# Shaping a nanobody against 3-oxoacyl-[acyl-carrier protein] reductase

The starting design is a nanobody that sets all three of its binding loops (CDRs) against an alphaproteobacterial 3-oxoacyl-[acyl-carrier protein] reductase. Every structure and binding effect here is computed rather than measured.

Target: MRVAIVTGAAAGIGAATAARLLADGFHVCTVDRAEADAPAHENRLDLVEDLVDPAAPARIVGAVLERFGRVDVLVNNAGVGGARAVHETDDAGWSRIIETNLTTAFRMSREVLPDMLARGAGCIIHVASIFGLVGWRNNAAYAASKAGIDGLTRQMTADYAPRGIRVNAVAPGLILTTMTERLLTDAVYRELILQGTPVGRAGDVRDVANVIAFLASDDAAFVCGQTIAVDGGWTAARVRNSE

Starting nanobody: QVQLQESGGGLVQAGGSLRLSCAASERTLGEYNVGWFRQGPGKEREFAAAITNMLGFTYYADSVKGRFTISRDNDKNTVYLQMNSLKPDDTAVYYCAATAREFSDRVGKPKAWDYWGQGTQVTVSS

A model of the two together, with the target as the first chain:
Amino acid sequence: MRVAIVTGAAAGIGAATAARLLADGFHVCTVDRAEADAPAHENRLDLVEDLVDPAAPARIVGAVLERFGRVDVLVNNAGVGGARAVHETDDAGWSRIIETNLTTAFRMSREVLPDMLARGAGCIIHVASIFGLVGWRNNAAYAASKAGIDGLTRQMTADYAPRGIRVNAVAPGLILTTMTERLLTDAVYRELILQGTPVGRAGDVRDVANVIAFLASDDAAFVCGQTIAVDGGWTAARVRNSE
Amino acid sequence: QVQLQESGGGLVQAGGSLRLSCAASERTLGEYNVGWFRQGPGKEREFAAAITNMLGFTYYADSVKGRFTISRDNDKNTVYLQMNSLKPDDTAVYYCAATAREFSDRVGKPKAWDYWGQGTQVTVSS
């Protein structure tokens, strides 16, 4: 039975990913600062942890190894946003975003790797962003943190692919739930989604979870070191969608 | 760590308008998703509106959509809620809330928000 850890898993992409991996037969550990709001499941371990605490990875991986005996998949999804240009970003704001989005992924990866190396097998999937691939205004620290994930993905591939460990990233585009999309203003939807996203709609969290599940599966055995945009074409092409 | 202060509440006749402000004194509010919640007499705190720290997406509860407008002024480090066509049912204490966490399907839940103001009373008379 394969075992996965999903961070940032109380909501959004993380929750959808945890649910998908459970449905695929994984034992799943969820990690979030917030309590999980999903029904209890015998194959799920829900942990409340703040990943910014440097001691949290040891507690998390220790609990998973005690409960499930191994870690086959790590999904680094925890993160925060930021909305400042470089000249408007103070050191504390910069550091918080870098630590939460990049340093936590590094720490969790560092903690699972000894188990994966001992078994000669493992899969690490980082959740990046299209804004680590393409520039956008007023998100300097966020963009830097997510571009750092892309670099970390490639570097880790060099170290660990020879050891049987695959490392990839997904870069989600504009992702809305049915509930949040319903709440969104029509003008913003038209400008950013209809005009900016070639498929003409926002993505759903399951669109991202499905790609994560593919990357975690044996069907992705030859996919290493990639950042895969899950964005309806947002980064790849320009089209004109009719209203 | 972030201290939020609401202002602009008061008494207004039905059909009137008010603008609420939310300011932070110690951190730039532009780093946060900012939301407005309200709590009417005998009711639970409910979502009204939000603006994200990233793309500036705005979100509204059905009960206020088309009447309320949330906006952000980074130069003044302030988020506004413009409330037009007010109804007696809009009477509530309005709370500003903030979080740096990614915006999600839990935006309508108070637990998704890390920091809260003390609230400002809005009373709409008939």
């Amino acid at each position: 039975m394969r075992v996965a850890i999903v961070t940032g898993a109380a909501a959004g992409i993380g929750a959808a990913t945890a649910a998908r991996l459970l449905a695929d037969g994984f034992h799943v550990c969820t990690v979030d600062r917030a309590e999980a709001d999903a029904p209890a499941h015998e194959n799920r371990l829900d942990l409340v942890e703040d990943l910014v605490d440097p001691a949290a990875p040891a507690r998390i991986v220790g609990a998973v190894l005690e409960r499930f005996g191994r870690v086959d998949v790590l999904v680094n999804n925890a993160g925060v946003g930021g909305a400042r240009a470089v000249h408007e970003t103070d050191d504390a704001g910069w550091s918080r975003i870098i630590e939460t989005n990049l340093t936590t992924a590094f720490r969790m990866s560092r903690e699972v790797l000894p188990d994966m190396l001992a078994r000669g097998a493992g899969c690490i999937i980082h959740v990046a962003s299209i804004f680590g691939l393409v520039g956008w205004r007023n998100n300097a620290a966020y963009a830097a943190s997510k571009a750092g994930i892309d670099g970390l993905t490639r570097q880790m591939t060099a170290d660990y692919a020879p050891r049987g460990i695959r490392v990839n990233a997904v870069a989600p585009g504009l992702i809305l739930t049915t509930m949040t999309e319903r709440l969104l203003t029509d003008a913003v939807y038209r400008e950013l989604i209809l005009q900016g996203t070639p498929v003409g709609r926002a993505g759903d969290v399951r669109d991202v979870a499905n790609v994560i599940a593919f990357l975690a599966s044996d069907d992705a055995a030859f996919v290493c070191g990639q950042t895969i945009a899950v964005d309806g074409g947002w980064t790849a092409a320009r089209v004109r969608n009719s209203e | 760590q972030v201290q939020l202060q609401e202002s602009g509440g008061g008494l207004v006749q039905a059909g009137g308008s008010l603008r609420l402000s939310c300011a932070a004194s110690e951190r730039t509010l532009g780093e946060y998703n900012v939301g407005w919640f309200r709590q009417g007499p005998g009711k639970e705190r409910e979502f009204a509106a939000a603006i994200t720290n990233m793309l500036g997406f705005t979100y509204y509860a059905d009960s206020v959509k088309g009447r309320f407008t949330i906006s952000r002024d980074n130069d003044k480090n302030t988020v506004y809620l413009q409330m037009n066509s007010l109804k007696p049912d809009d009477t509530a204490v309005y709370y500003c809330a903030a979080t740096a966490r990614e915006f999600s399907d839990r935006v309508g839940k108070p637990k998704a928000w890390d920091y809260w103001g003390q609230g400002t009373q809005v009373t709409v008379s008939s």

Numbering runs sequentially along each chain, without an antibody scheme. In CDR1, R27 and E31 form salt bridges with target D90 and R96. CDR2 rests M54 and L55 against target F131 and nearby aromatics, and F57 and Y59 against a leucine-rich surface around target L184. In CDR3, A100 makes a backbone hydrogen bond with target G81, while R106 pairs with target D37.

Each variant is compared with the incumbent, the best design so far.

## 1. M54->I, L55->F and K109->R

With M54->I, L55->F and K109->R, predicted affinity falls sharply. In the incumbent, binder M54 and L55 share target F131, while binder K109 has no steady partner. The variant cannot be placed reliably, so contacts cannot show which change is responsible.

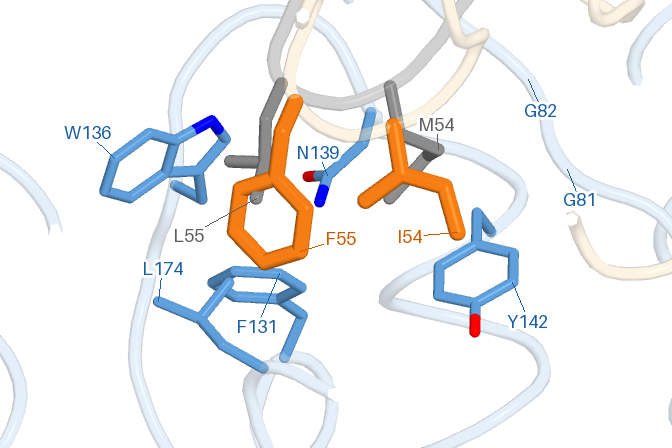
M54->I and L55->F near target F131, W136 and Y142, with old side chains gray, new ones orange and target residues blue. These views use one predicted model apiece and draw its polar contacts as dashes; the text counts only contacts that most of the models share.

## 2. E31->H, F57->S and S104->T

The variant carrying E31->H, F57->S and S104->T ranks far lower and has no dependable pose. Histidine removes the negative charge that pairs with target R96, and serine removes the ring lying against target L176, L184, V188 and L192. Either loss could matter.

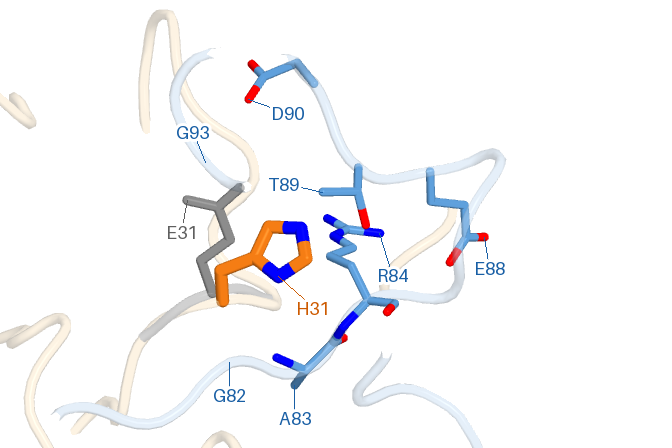
E31->H, overlaid on the incumbent's pose, near target R84, E88 and D90.

## 3. T58->K, S104->G and V107->Y

Together, T58->K, S104->G and V107->Y are predicted to destabilize the complex greatly. Beforehand, binder T58 shares a backbone hydrogen bond with target T185, and binder V107 leans on target T180. The new arrangement is uncertain, leaving the cause open.

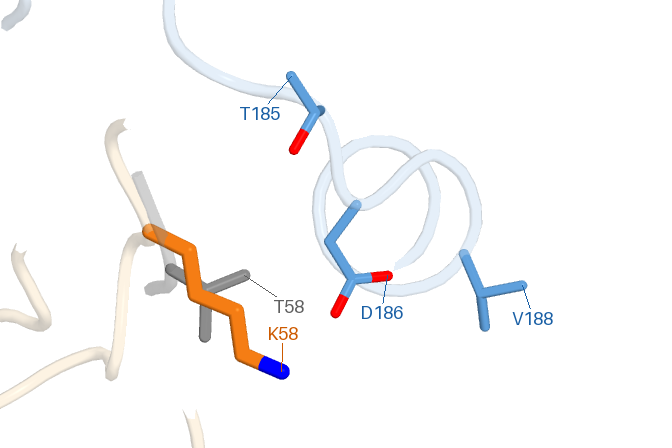
T58->K beside target T185, D186 and V188.

## 4. T28->K, A100->L and R101->A

After T28->K, A100->L and R101->A, the modelled interface deteriorates badly. Binder T28 originally hydrogen-bonds to target R84, and binder A100 lies against target V80. Larger side chains may suit these sites poorly, but no trustworthy pose is available to check.

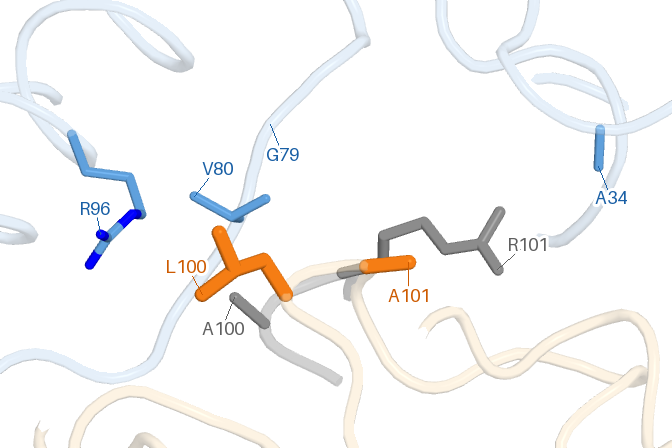
A100->L and R101->A near target A34, G79, V80 and R96.

## 5. G30->Y, D105->F and V107->P

Combining G30->Y, D105->F and V107->P makes predicted affinity rise. Where glycine only grazes the surface, tyrosine lies against target G82, A83 and R84, a plausible gain. Binder positions 105 and 107 trade their packing against target T177 and T180 for glancing contacts.

The pose also shifts: binder R101 gains a salt bridge to target D32, binder E102 meets target G79 and V80, and binder R106 loses target D37. No change can take sole credit, and all three enter the incumbent.

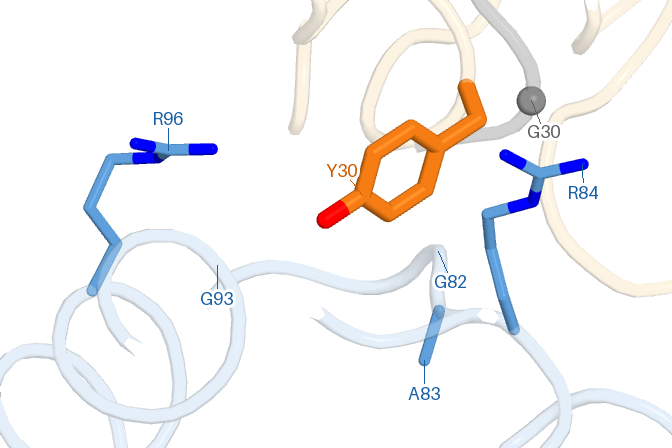
G30->Y beside target G82, A83 and R84.

## 6. Y30->N, M54->L and R101->P

With Y30->N, M54->L and R101->P, the design ranks far lower. Asparagine removes the newly acquired ring, leucine reshapes the side chain facing target F131, and proline cannot form a salt bridge with target D32. Without a reliable pose, all remain possible causes.

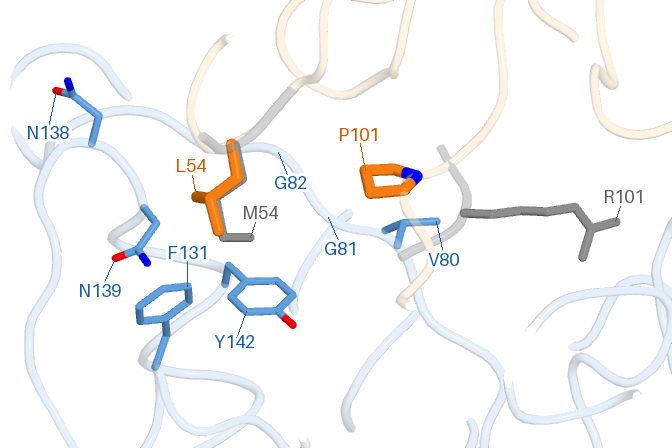
R101->P and M54->L, overlaid on the incumbent's pose, with target V80, F131 and Y142.

## 7. Y30->W, A100->L and R106->K

The changes Y30->W, A100->L and R106->K are predicted to destabilize the complex substantially. Tryptophan keeps target A83 and R84 but loses G82. Leucine retains the backbone bond to target G81 and reaches R96, and lysine meets target T177. Elsewhere, binder F103 loses target I13 and P172, suggesting that the new contacts come at the cost of CDR3's fit.

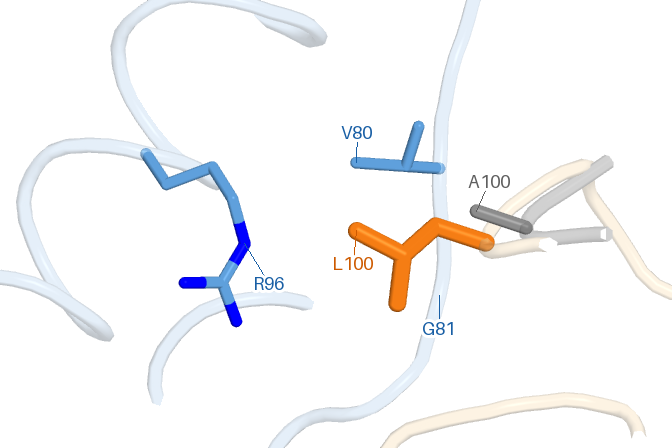
A100->L near target V80, G81 and R96.

## 8. R101->D, F103->L and Y115->Q

Under R101->D, F103->L and Y115->Q, predicted affinity falls steeply, and the binder's placement becomes uncertain. Aspartate could repel target D32, the arginine's former partner. The variant also gives up a ring nestled against target I13, V127, S129 and P172, and a tyrosine that hydrogen-bonds to target R33.

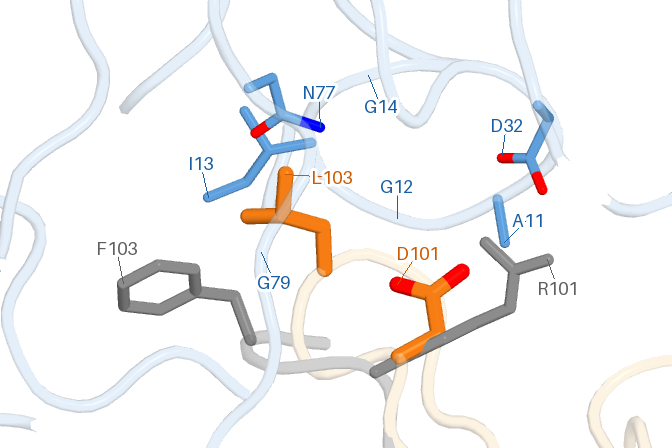
F103->L and R101->D, overlaid on the incumbent's pose, near target A11, I13 and D32.

## 9. M54->I, L55->F and Y59->I

With M54->I, L55->F and Y59->I, the modelled interface improves, and all three changes carry forward. Binder I54 keeps methionine's partners. Binder F55 retains target F131, W136 and L192, adds I130, G173, L174 and W234, and gains a backbone hydrogen bond to target W136. Its ring plausibly fills this hydrophobic pocket better. Binder I59 keeps target L183 and L184 but releases T180.

The first two changes also appear in variant 1, so that result may reflect K109->R or the different surrounding sequence.

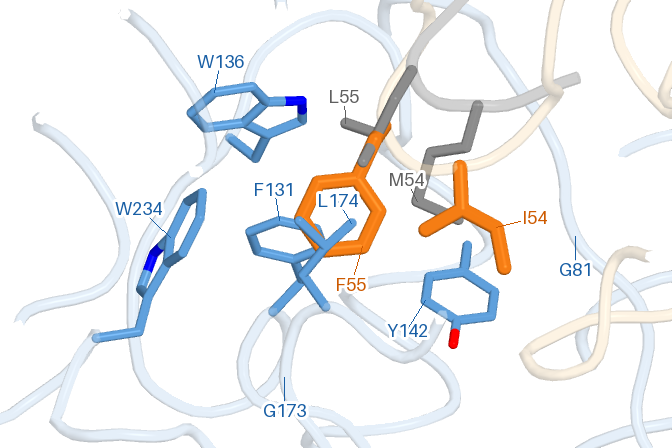
L55->F and M54->I among target F131, W136, Y142 and W234.

## 10. Y32->F, F57->I and T58->I

The combination Y32->F, F57->I and T58->I ranks lower. Binder I57 still meets target L184, V188 and L192, while binder positions 32 and 58 make little or no contact before or after. The cost may be indirect, since hydrogen bonds from binder Y30 to target A83 and binder F55 to target W136 disappear.

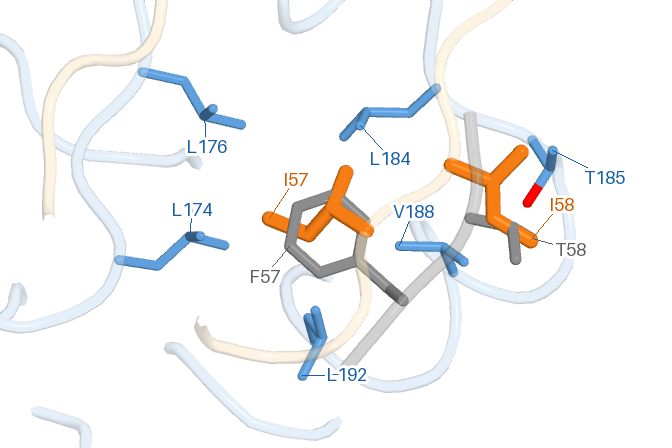
F57->I and T58->I near target L184, T185, V188 and L192.

## 11. T52->D, S104->G and F105->I

After T52->D, S104->G and F105->I, predicted affinity rises, and this variant becomes the incumbent. Local contacts do little to explain why: aspartate only brushes target A83, glycine gives up target G12, and isoleucine skims target T180 as phenylalanine did. The loops may settle differently, because binder Y30, E31 and F57 gain packing against target I97, R96 and L176, respectively.

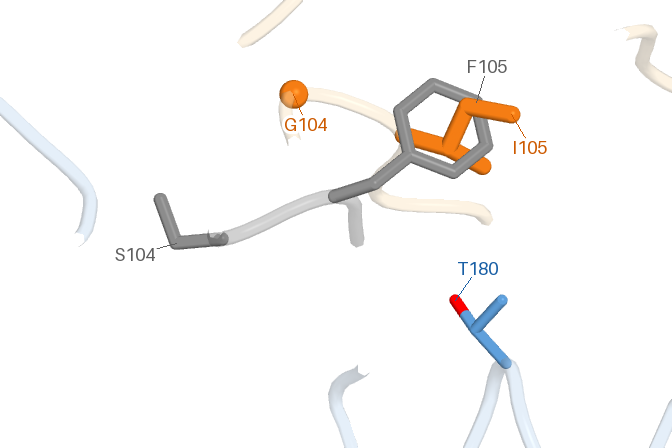
S104->G and F105->I near target T180, with the old binder overlaid on the new pose.

## 12. I54->Q, E102->L and G108->A

Introducing I54->Q, E102->L and G108->A is predicted to destabilize the complex strongly. Glutamine exchanges packing against target F131 and Y142 for a hydrogen bond to the latter. Leucine preserves glutamate's packing but loses its hydrogen bond to target Y142 and salt bridge to target K146. Alanine finds no steady partner. The likely problem is mismatched polarity at one or both of the first two sites.

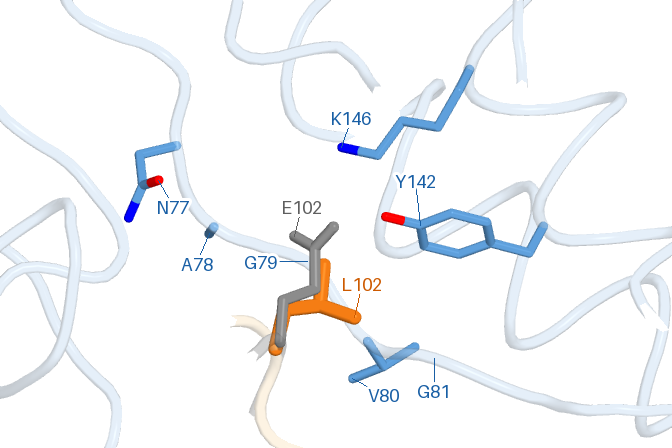
E102->L near target G79, V80, Y142 and K146.

## 13. N53->L, I59->V and E102->D

With N53->L, I59->V and E102->D, the modelled interface deteriorates severely. Binder position 53 loses its backbone hydrogen bond with target G82, and valine no longer reaches target T180. Aspartate keeps the polar links to target Y142 and K146 but loses G79 and V80. Length may therefore matter alongside charge, though this change is not tested alone.

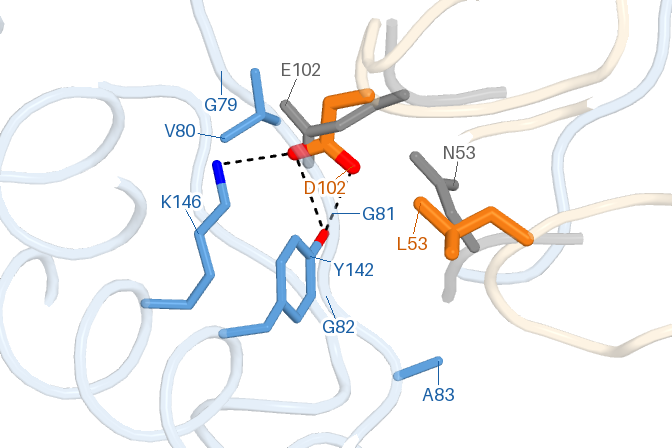
E102->D and N53->L near target V80, G82, Y142 and K146.

## 14. R27->W, T28->Q and P107->M

The variant with R27->W, T28->Q and P107->M ranks far lower. Tryptophan removes a like charge near target R96 but also loses contact with it, and glutamine stays peripheral. Methionine gives up proline's packing against target M179 and L183, and may loosen CDR3. Hydrogen bonds to target A83 and W136 also vanish.

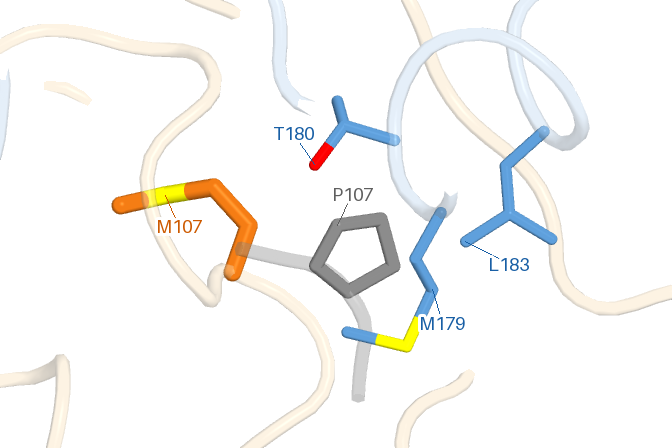
P107->M beside target M179, T180 and L183.

## The resulting design

Variant 11 is the best overall and ranks far higher than the start, with a confidently modelled interface. Relative to the start, it carries G30->Y, T52->D, M54->I, L55->F, Y59->I, S104->G, D105->I and V107->P.

Final nanobody: QVQLQESGGGLVQAGGSLRLSCAASERTLYEYNVGWFRQGPGKEREFAAAIDNIFGFTIYADSVKGRFTISRDNDKNTVYLQMNSLKPDDTAVYYCAATAREFGIRPGKPKAWDYWGQGTQVTVSS

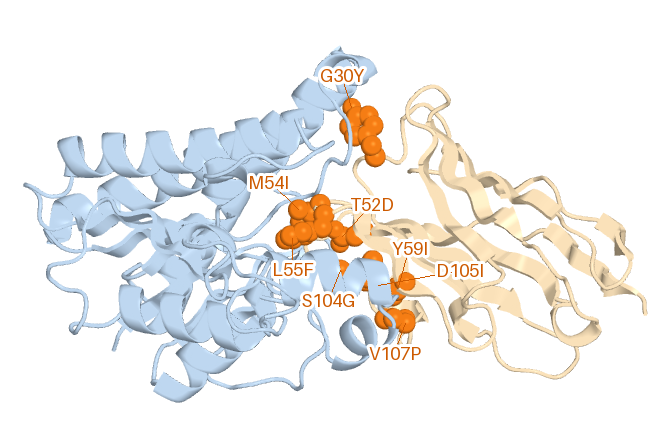
The final complex, with the target pale blue, the binder pale orange and side chains that differ from the start as orange spheres.

## What this target wants

The predictions favor a hydrophobic CDR2, with I54 and F55 in the aromatic pocket around target F131, and F57 and I59 on the surface around target L184. Along the target's G81 to A83 stretch, they favor backbone hydrogen bonds from binder A100, N53 and Y30, with the tyrosine adding packing.

Charge is favored where it has a partner: binder E31 with target R96, binder R101 with target D32, and binder E102 with target K146. CDR3 also supplies an aromatic F103 against target I13 and P172, and a compact P107 against target M179 and L183.

Because changes come in groups, each preference is an inference. Within that limit, the predictions argue against polar residues at binder positions 54 and 57, extra bulk at 100, removing the charge at 101 or 102, and shortening E102.